# A Minibinder at the Surface of a DUF7352 Protein

The target is a viral DUF7352 domain-containing protein.

Target sequence: MKTIHRFPLRFIGDTELDLPKSAQVLSLTLHPNGQSMLYCVVDEGDTNKRKVTVRGIMTGEGFELEELGRVPFFLGTLNSLDGFVSHFFITEDTKFHIKRIDHV

Starting binder sequence: QNEEFLTVSENLVLYGAKLAEDPKAKKTKKGKKKVKFYIRVLKKLAKNSKSESVRKDAKKVVKKLQ

In silico complex, binder last:
């Protein structure tokens, strides 16, 4: 059985998450409370975790592509209520990728 | 239980404060560009935030970065 969990993110910089191994990326959104949230579809009762680092980078902020890992995984873009914009990536080695949930 | 749920404004102020205390930020070309970028961001926050405490904190961090 599947369920949906949410995981808070820092708007900029790195957030280290312990995600269920079953996690598939669903969406990225700004919660009404002003926090950045990653939503994932997960298997219910999945106790197997892996560490995932998510980085937020603002529009206009300089960065080196290597900082995002060997194969960066783009999660999405968030617009804050104050007009700031951040772009989010998974920055780990991609041999053990989190995948987006497929549409059919 | 030490991962913080930060609002965007809190995250920007905290990140800027950490940047102001990083010795590499004022010594390397990459660090100096990041400092200039976050000075612009925090000045915008200091002008436009509806929270007086956020405006005051952003101004303090801008002074530390300069």
């Amino acid at each position: 059985m599947k369920t949906i969990h949410r995981f808070p993110l820092r708007f900029i910089g790195d957030t280290e998450l312990d995600l269920p191994k079953s996690a598939q990326v669903l969406s990225l959104t700004l919660h009404p409370n002003g926090q950045s949230m990653l939503y994932c579809v997960v298997d219910e009762g999945d106790t197997n975790k892996r560490k995932v680092t998510v980085r937020g980078i603002m529009t206009g902020e300089g960065f080196e592509l290597e900082e995002l890992g060997r194969v960066p995984f783009f999660l999405g873009t968030l617009n804050s209520l104050d007009g700031f914009v951040s772009h989010f990536f998974i920055t780990e080695d991609t041999k053990f990728h989190i995948k987006r949930i497929d549409h059919v | 239980q030490n991962e913080e749920f930060l609002t965007v404004s809190e995250n920007l102020v905290l990140y800027g404060a950490k940047l102001a205390e990083d010795p590499k930020a004022k010594k390397t070309k990459k660090g100096k560009k990041k400092v200039k970028f976050y000075i612009r961001v925090l000045k915008k926050l200091a002008k436009n935030s509806k929270s007086e405490s956020v405006r005051k904190d952003a101004k303090k961090v801008v002074k530390k970065l300069q």

Every structure shown here, and every conclusion drawn about binding, comes from computation rather than measurement.

## Helix 3 and the target's M58–E61 stretch

The first mutant carries F37->Q, in the binder's helix 3, where the phenylalanine lies across target M58, T59, G60 and E61. Where this edit is made, predicted affinity slips. Glutamine hydrogen-bonds to the backbone of target T59 and still meets E61, but leaves M58 and G60. The polar bond apparently cannot replace the ring's broad cover, and the starting design remains the template.

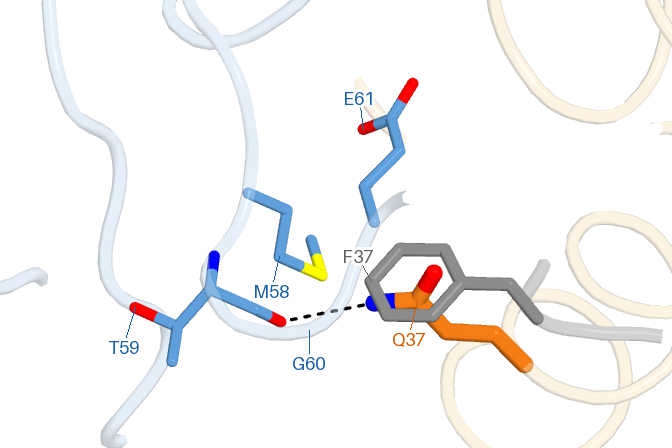
F37->Q beside target M58, T59, G60 and E61, with the old side chain gray, the new one orange and target residues blue. In every panel, a dashed line is a polar contact in that particular model; the discussion ignores those that don't recur across predictions.

## Helix 1 and its flanking contacts

In T7->S/N11->R/K34->E, the old loop threonine only grazes the target. N11, in helix 1, rests on target R10, F11 and I12 and hydrogen-bonds to the backbone there, while binder K34 pairs with target E61. At a quick pass, the edits seem to hurt predicted binding badly, leaving no reliable bound structure. Repulsion is plausible, since arginine arrives near target R10 and glutamate near target E61.

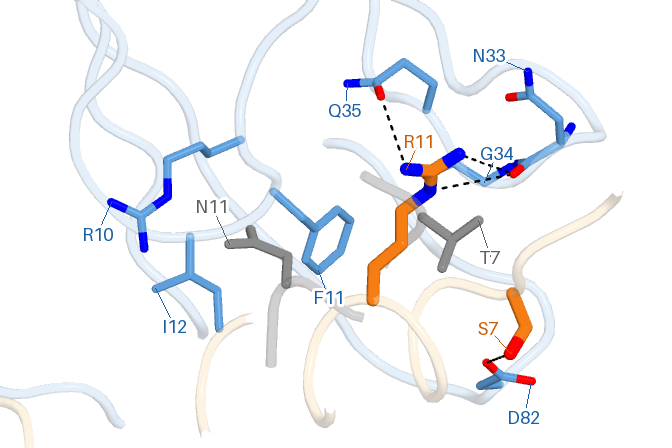
N11->R and T7->S with target R10, F11, I12, N33 and G34.

Y15->E/K30->R/Y38->F alters both contacting helices. Y15 touches target I12, K30 touches target E64, and Y38 lies against target I12 and E61, hydrogen-bonding to the latter. Under these edits, the modelled interface becomes weaker. R30 finds a salt bridge to target E67, but F38 lacks the hydroxyl that held target E61, and binder K34 loses its bridge to that glutamate. Releasing it may cost more than the new pair returns.

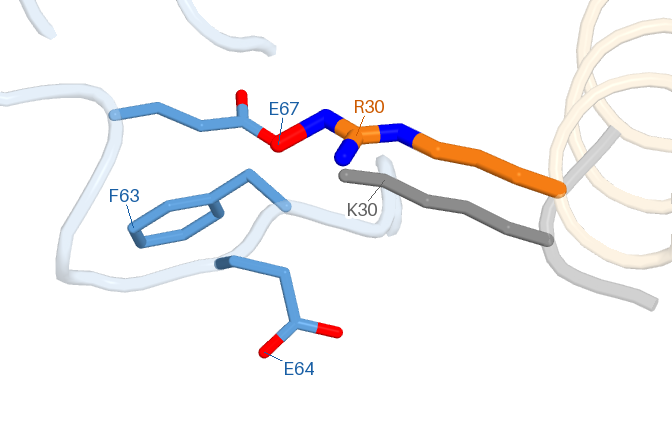
K30->R with target F63, E64 and E67.

The mutant F5->Y/L12->A/Y38->F changes that tyrosine along with loop residue F5, which contacts target P8 and Q35, and L12, which sits against target I12 and F84. For this combination, the model expects binding to fall. Y5 keeps a backbone bond to target Q35, but A12 scarcely reaches target I12 and leaves F84, and F38 makes no hydrogen bond. Thinner hydrophobic packing and the missing hydroxyl could both contribute.

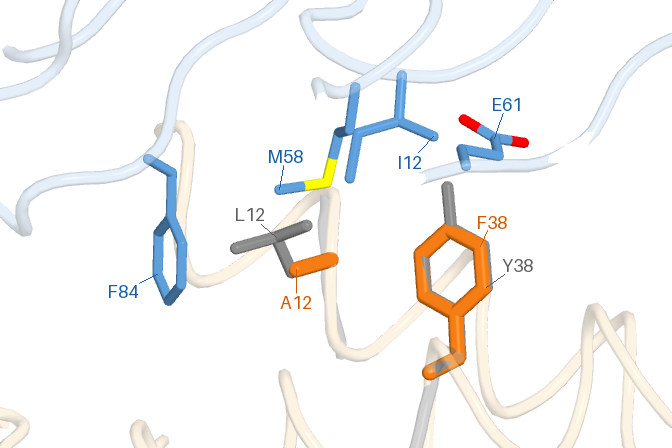
Y38->F and L12->A with target I12, M58, E61 and F84.

L12->Y/F37->N/Y38->R replaces side chains that together cover target I12, F84 and the M58–E61 stretch. The computed annotation is strongly affinity-reducing. No dependable docking emerges, perhaps because a largely nonpolar patch now faces a bulky phenol, an amide and a charge.

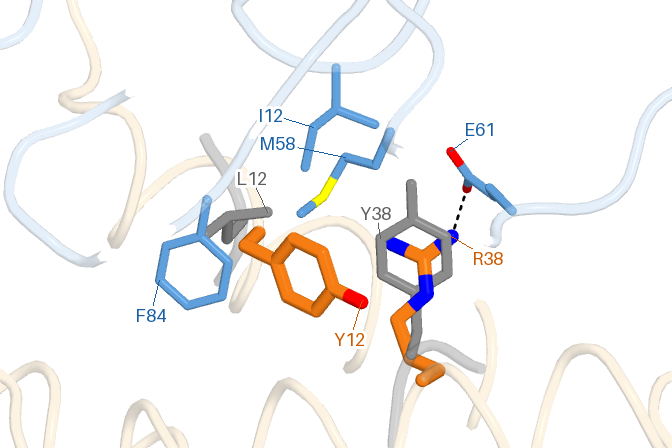
L12->Y and Y38->R with target I12, M58, E61 and F84.

F5->H/L6->F/L12->R changes the ring beside target P8 and Q35, a loop leucine that brushes target G34 and Q35, and the leucine on target I12 and F84. Following these edits, the complex is predicted to be far less stable, and the binder's placement becomes uncertain. Burying arginine among hydrophobic groups is a likely penalty, though this mutant does not isolate it.

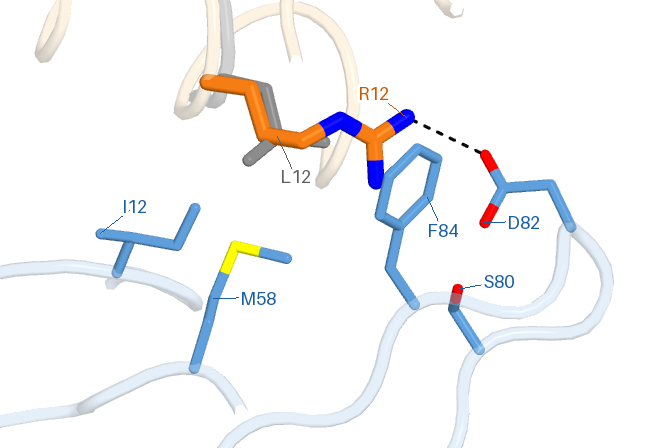
L12->R with target I12, M58, S80, D82 and F84.

## Position 37 and the loop around target G60

F37->H puts a smaller, more polar ring in place of the one spanning target M58 to E61. Where histidine is introduced, the binder's predicted affinity drops. It retains target G60 and E61 but gives up M58 and T59, suggesting that flatness alone does not provide enough nonpolar cover.

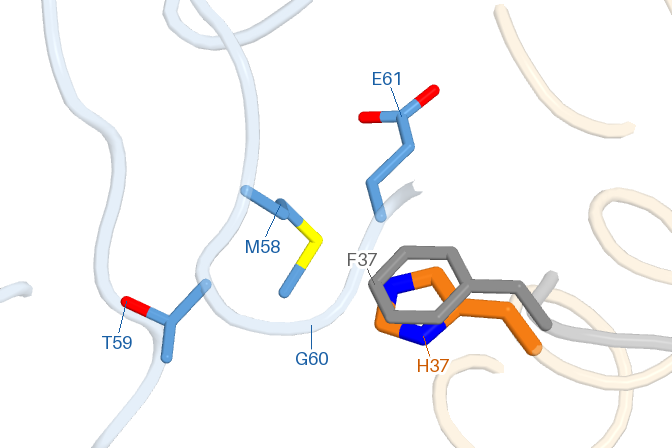
F37->H with target M58, T59, G60 and E61.

F37->Y adds a hydroxyl to the same ring on the same stretch. On a quick reading of the prediction, it seems to hurt binding severely. Without a trustworthy bound structure, contacts cannot explain why; the site may lack room or a partner for the hydroxyl.

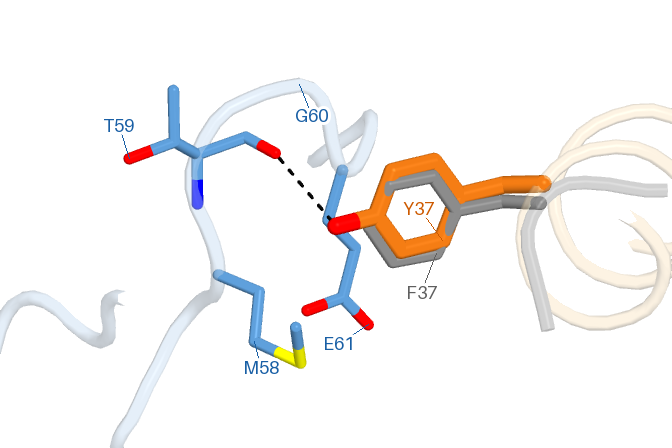
F37->Y with target M58, T59, G60 and E61.

E3->N/N11->Y/F37->L changes that ring together with the loop glutamate paired to target R10 and the asparagine bonded to the backbone of target F11 and I12. Under these edits, the interface is expected to become much weaker, and the model settles on no clear arrangement. A charge pair, a hydrogen-bonding amide and an aromatic surface disappear at once, so their shares cannot be separated.

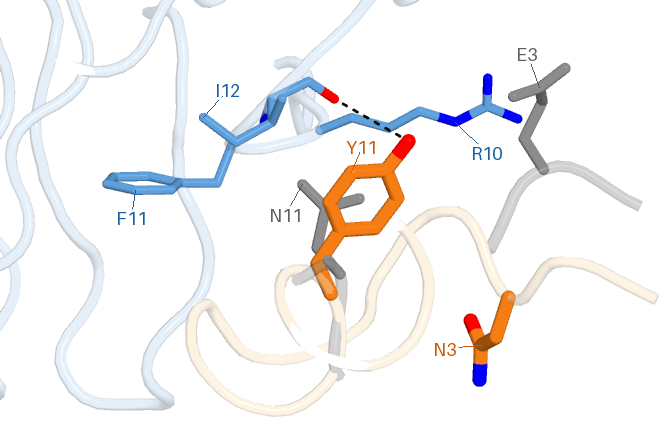
N11->Y and E3->N with target R10, F11 and I12.

F37->S substitutes a very small side chain for the ring over target M58 to E61. For serine, the model expects binding to fall steeply and cannot place the binder with confidence. Like the other replacements, it suggests that this surface favors phenylalanine's particular size and nonpolar character. The template is still the starting design.

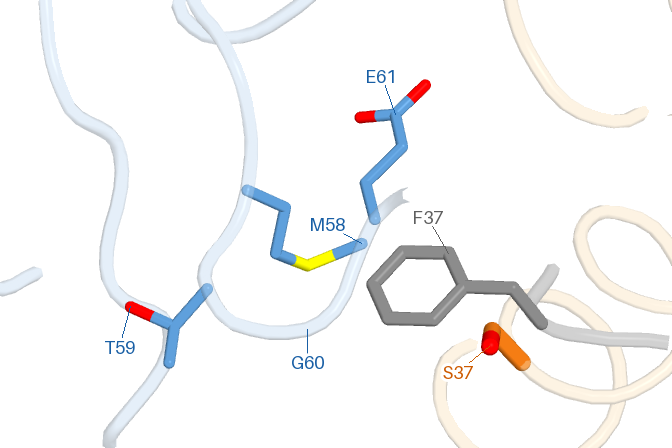
F37->S with target M58, T59, G60 and E61.

## The N-terminal loop and the start of helix 1

V8->A trims a helix 1 valine that contacts target F11 and S80. The predicted annotation is affinity-enhancing, and this mutant becomes the template. Alanine keeps target F11, and its backbone hydrogen-bonds to that of target G34. Binder L12 now also reaches target F11, and binder L45 reaches target D82. The smaller side chain probably lets the helix seat more snugly, and alanine also favors helical structure more than valine does.

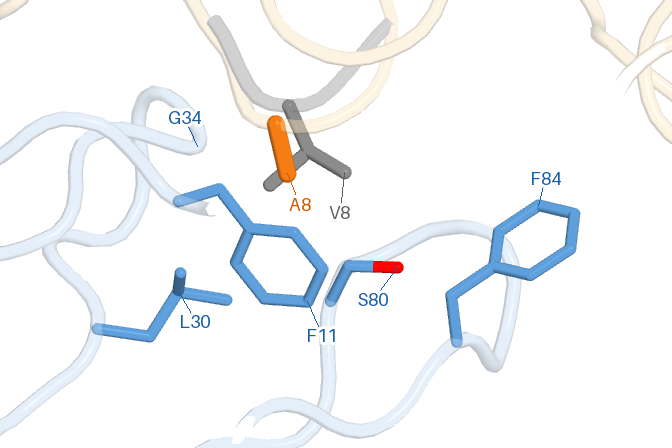
V8->A with target F11, L30, G34, S80 and F84.

N11->Q lengthens an amide that, in this template, touches target R10 and F11 and bonds to the latter's backbone. Following the edit, the modelled complex is less stable, so the template stands. Glutamine bonds to the backbone of target F11 and I12, but binder F5 loses its contact with target P8 and its backbone bond to target Q35. The extra length may unsettle the neighboring loop.

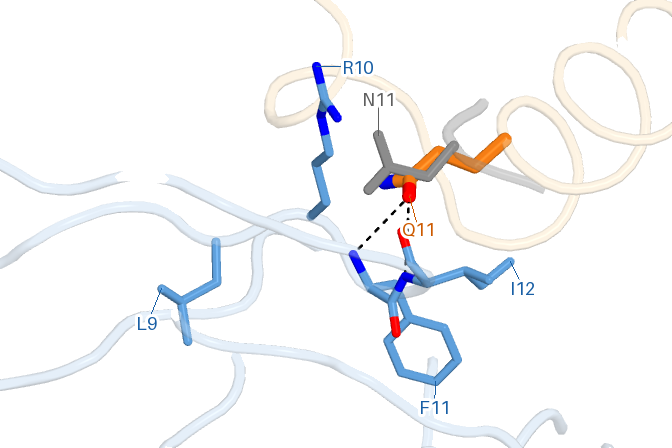
N11->Q with target L9, R10, F11 and I12.

F5->H changes the loop residue that leans on target P8 and bonds through its backbone to target Q35. Where this edit is made alone, predicted affinity is essentially preserved, and the template keeps F5. Histidine retains the backbone bond without touching target P8, so the ring's packing there appears dispensable.

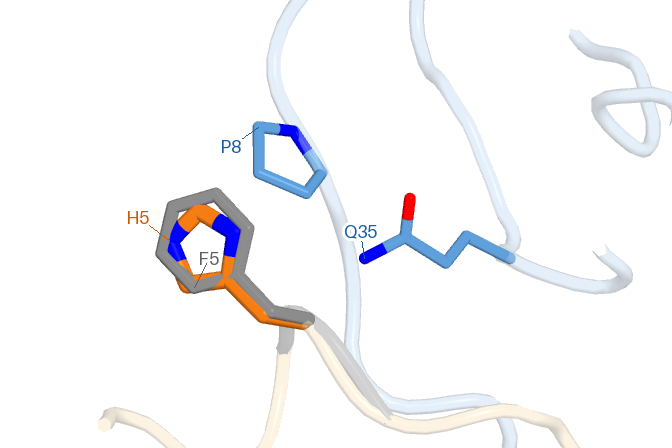
F5->H with target P8 and Q35.

## The surface around target I12, M58 and F84

In Y15->M/F37->R/V41->L, the old residues contact target I12, the M58–E61 stretch, and M58 and F84, respectively. A quick pass over the prediction suggests that binding suffers greatly. M15 still meets target I12 and R37 bonds to the backbone of target T59, but neither R37 nor L41 touches target M58. Binder A8 also loses its backbone bond. Uncovering the methionine is a plausible cause, although no edit is isolated.

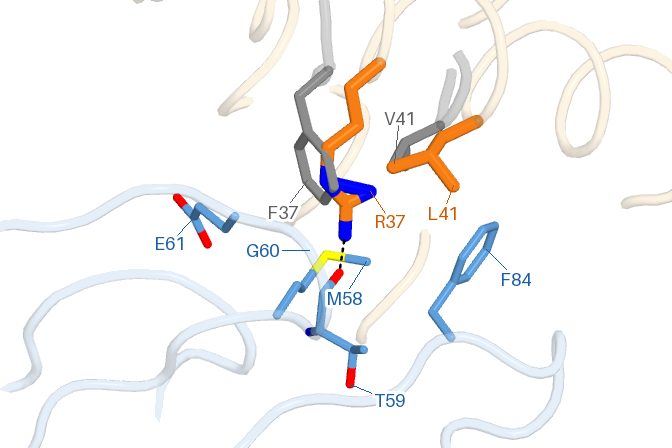
F37->R and V41->L with target M58, T59, G60, E61 and F84.

A8->E changes the alanine that touches target F11 and bonds to the backbone of target G34. Under this edit, the computed interface becomes far weaker. Glutamate keeps those contacts, reaches target S80 and bonds to the backbone of target L81, yet its charge lies close to target D82. Repulsion in a confined spot probably outweighs the additions, consistent with a preference for something small and neutral.

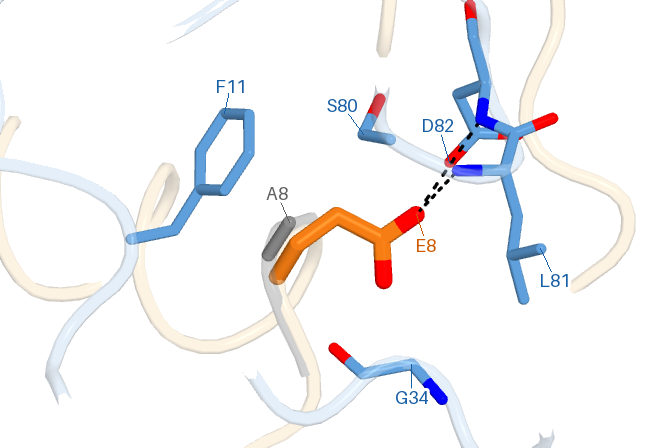
A8->E with target F11, G34, S80, L81 and D82.

F5->H/N11->Q/L12->I combines edits at the loop residue by target P8 and Q35, the amide by target R10 and F11, and the leucine now contacting target F11, I12, M58 and F84. For this mutant, the model expects binding to rise, and it becomes the template. H5 rests on target Q35, Q11 bonds to the backbone of target F11, and the new isoleucine contacts target I12, M58 and F84. Binder A8 loses its bond to target G34 but gains target F84, while binder S9 adds a backbone bond to target D82. Since neither of the first two edits helps alone, the gain probably depends on isoleucine or on the combination.

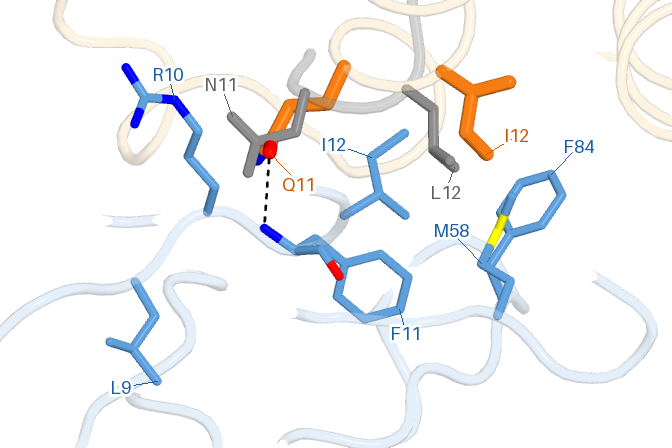
L12->I and N11->Q with target L9, R10, F11, I12, M58 and F84.

I12->L restores leucine at the binder position facing target I12, M58 and F84. The annotation from the model is strongly affinity-reducing, so isoleucine stays. Leucine touches the same residues, but binder A8 leaves target F84, S9 loses its backbone bond to target D82, and K34 loses its bridge to target E61. Alongside H5 and Q11, isoleucine's branching near the backbone seems to position the surrounding interface better.

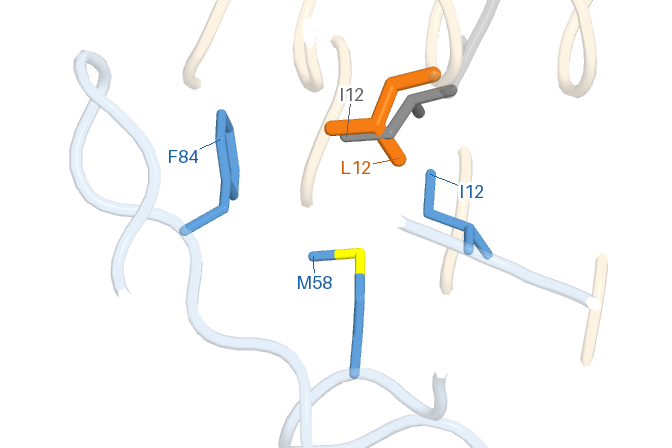
Binder I12->L with target I12, M58 and F84.

## What the target wants from a binder

The best design overall carries F5->H/V8->A/N11->Q/L12->I. It is predicted to bind far better than the starting design, with a confidently modelled interface.

Final binder sequence: QNEEHLTASEQIVLYGAKLAEDPKAKKTKKGKKKVKFYIRVLKKLAKNSKSESVRKDAKKVVKKLQ

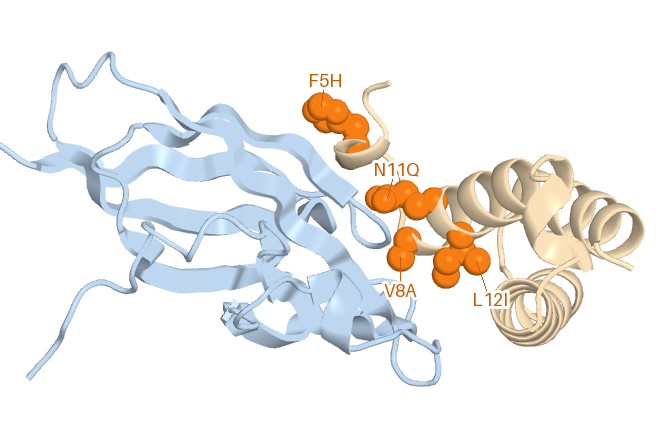
The whole final complex, with the target pale blue, the binder pale orange and side chains that differ from the start as orange spheres.

The predictions favor a closely fitted hydrophobic center on target F11, I12, M58 and F84. The binder supplies small A8 and branched I12, supported by Y15, V41 and L45. Position 37 favors phenylalanine over every alternative tried. Tyrosine appears suited to position 38, where it both packs and bonds to target E61, though it is never changed alone.

Around this center, the favored design pairs binder E3, K30 and K34 with target R10, E67 and E61, respectively, and S9 bonds to target D82. Position 11 suits an amide that can reach the backbone of target F11, with glutamine favored only in the company of H5 and binder I12. Position 5 accepts either histidine or phenylalanine.

The predictions argue against an acid at binder position 8 and polar replacements at 37. Less directly, they discourage very small, bulky or charged residues at 12 and like charges facing target R10 or E61. An added hydrogen bond is not enough to improve predicted binding when it comes with lost packing or a nearby repulsion.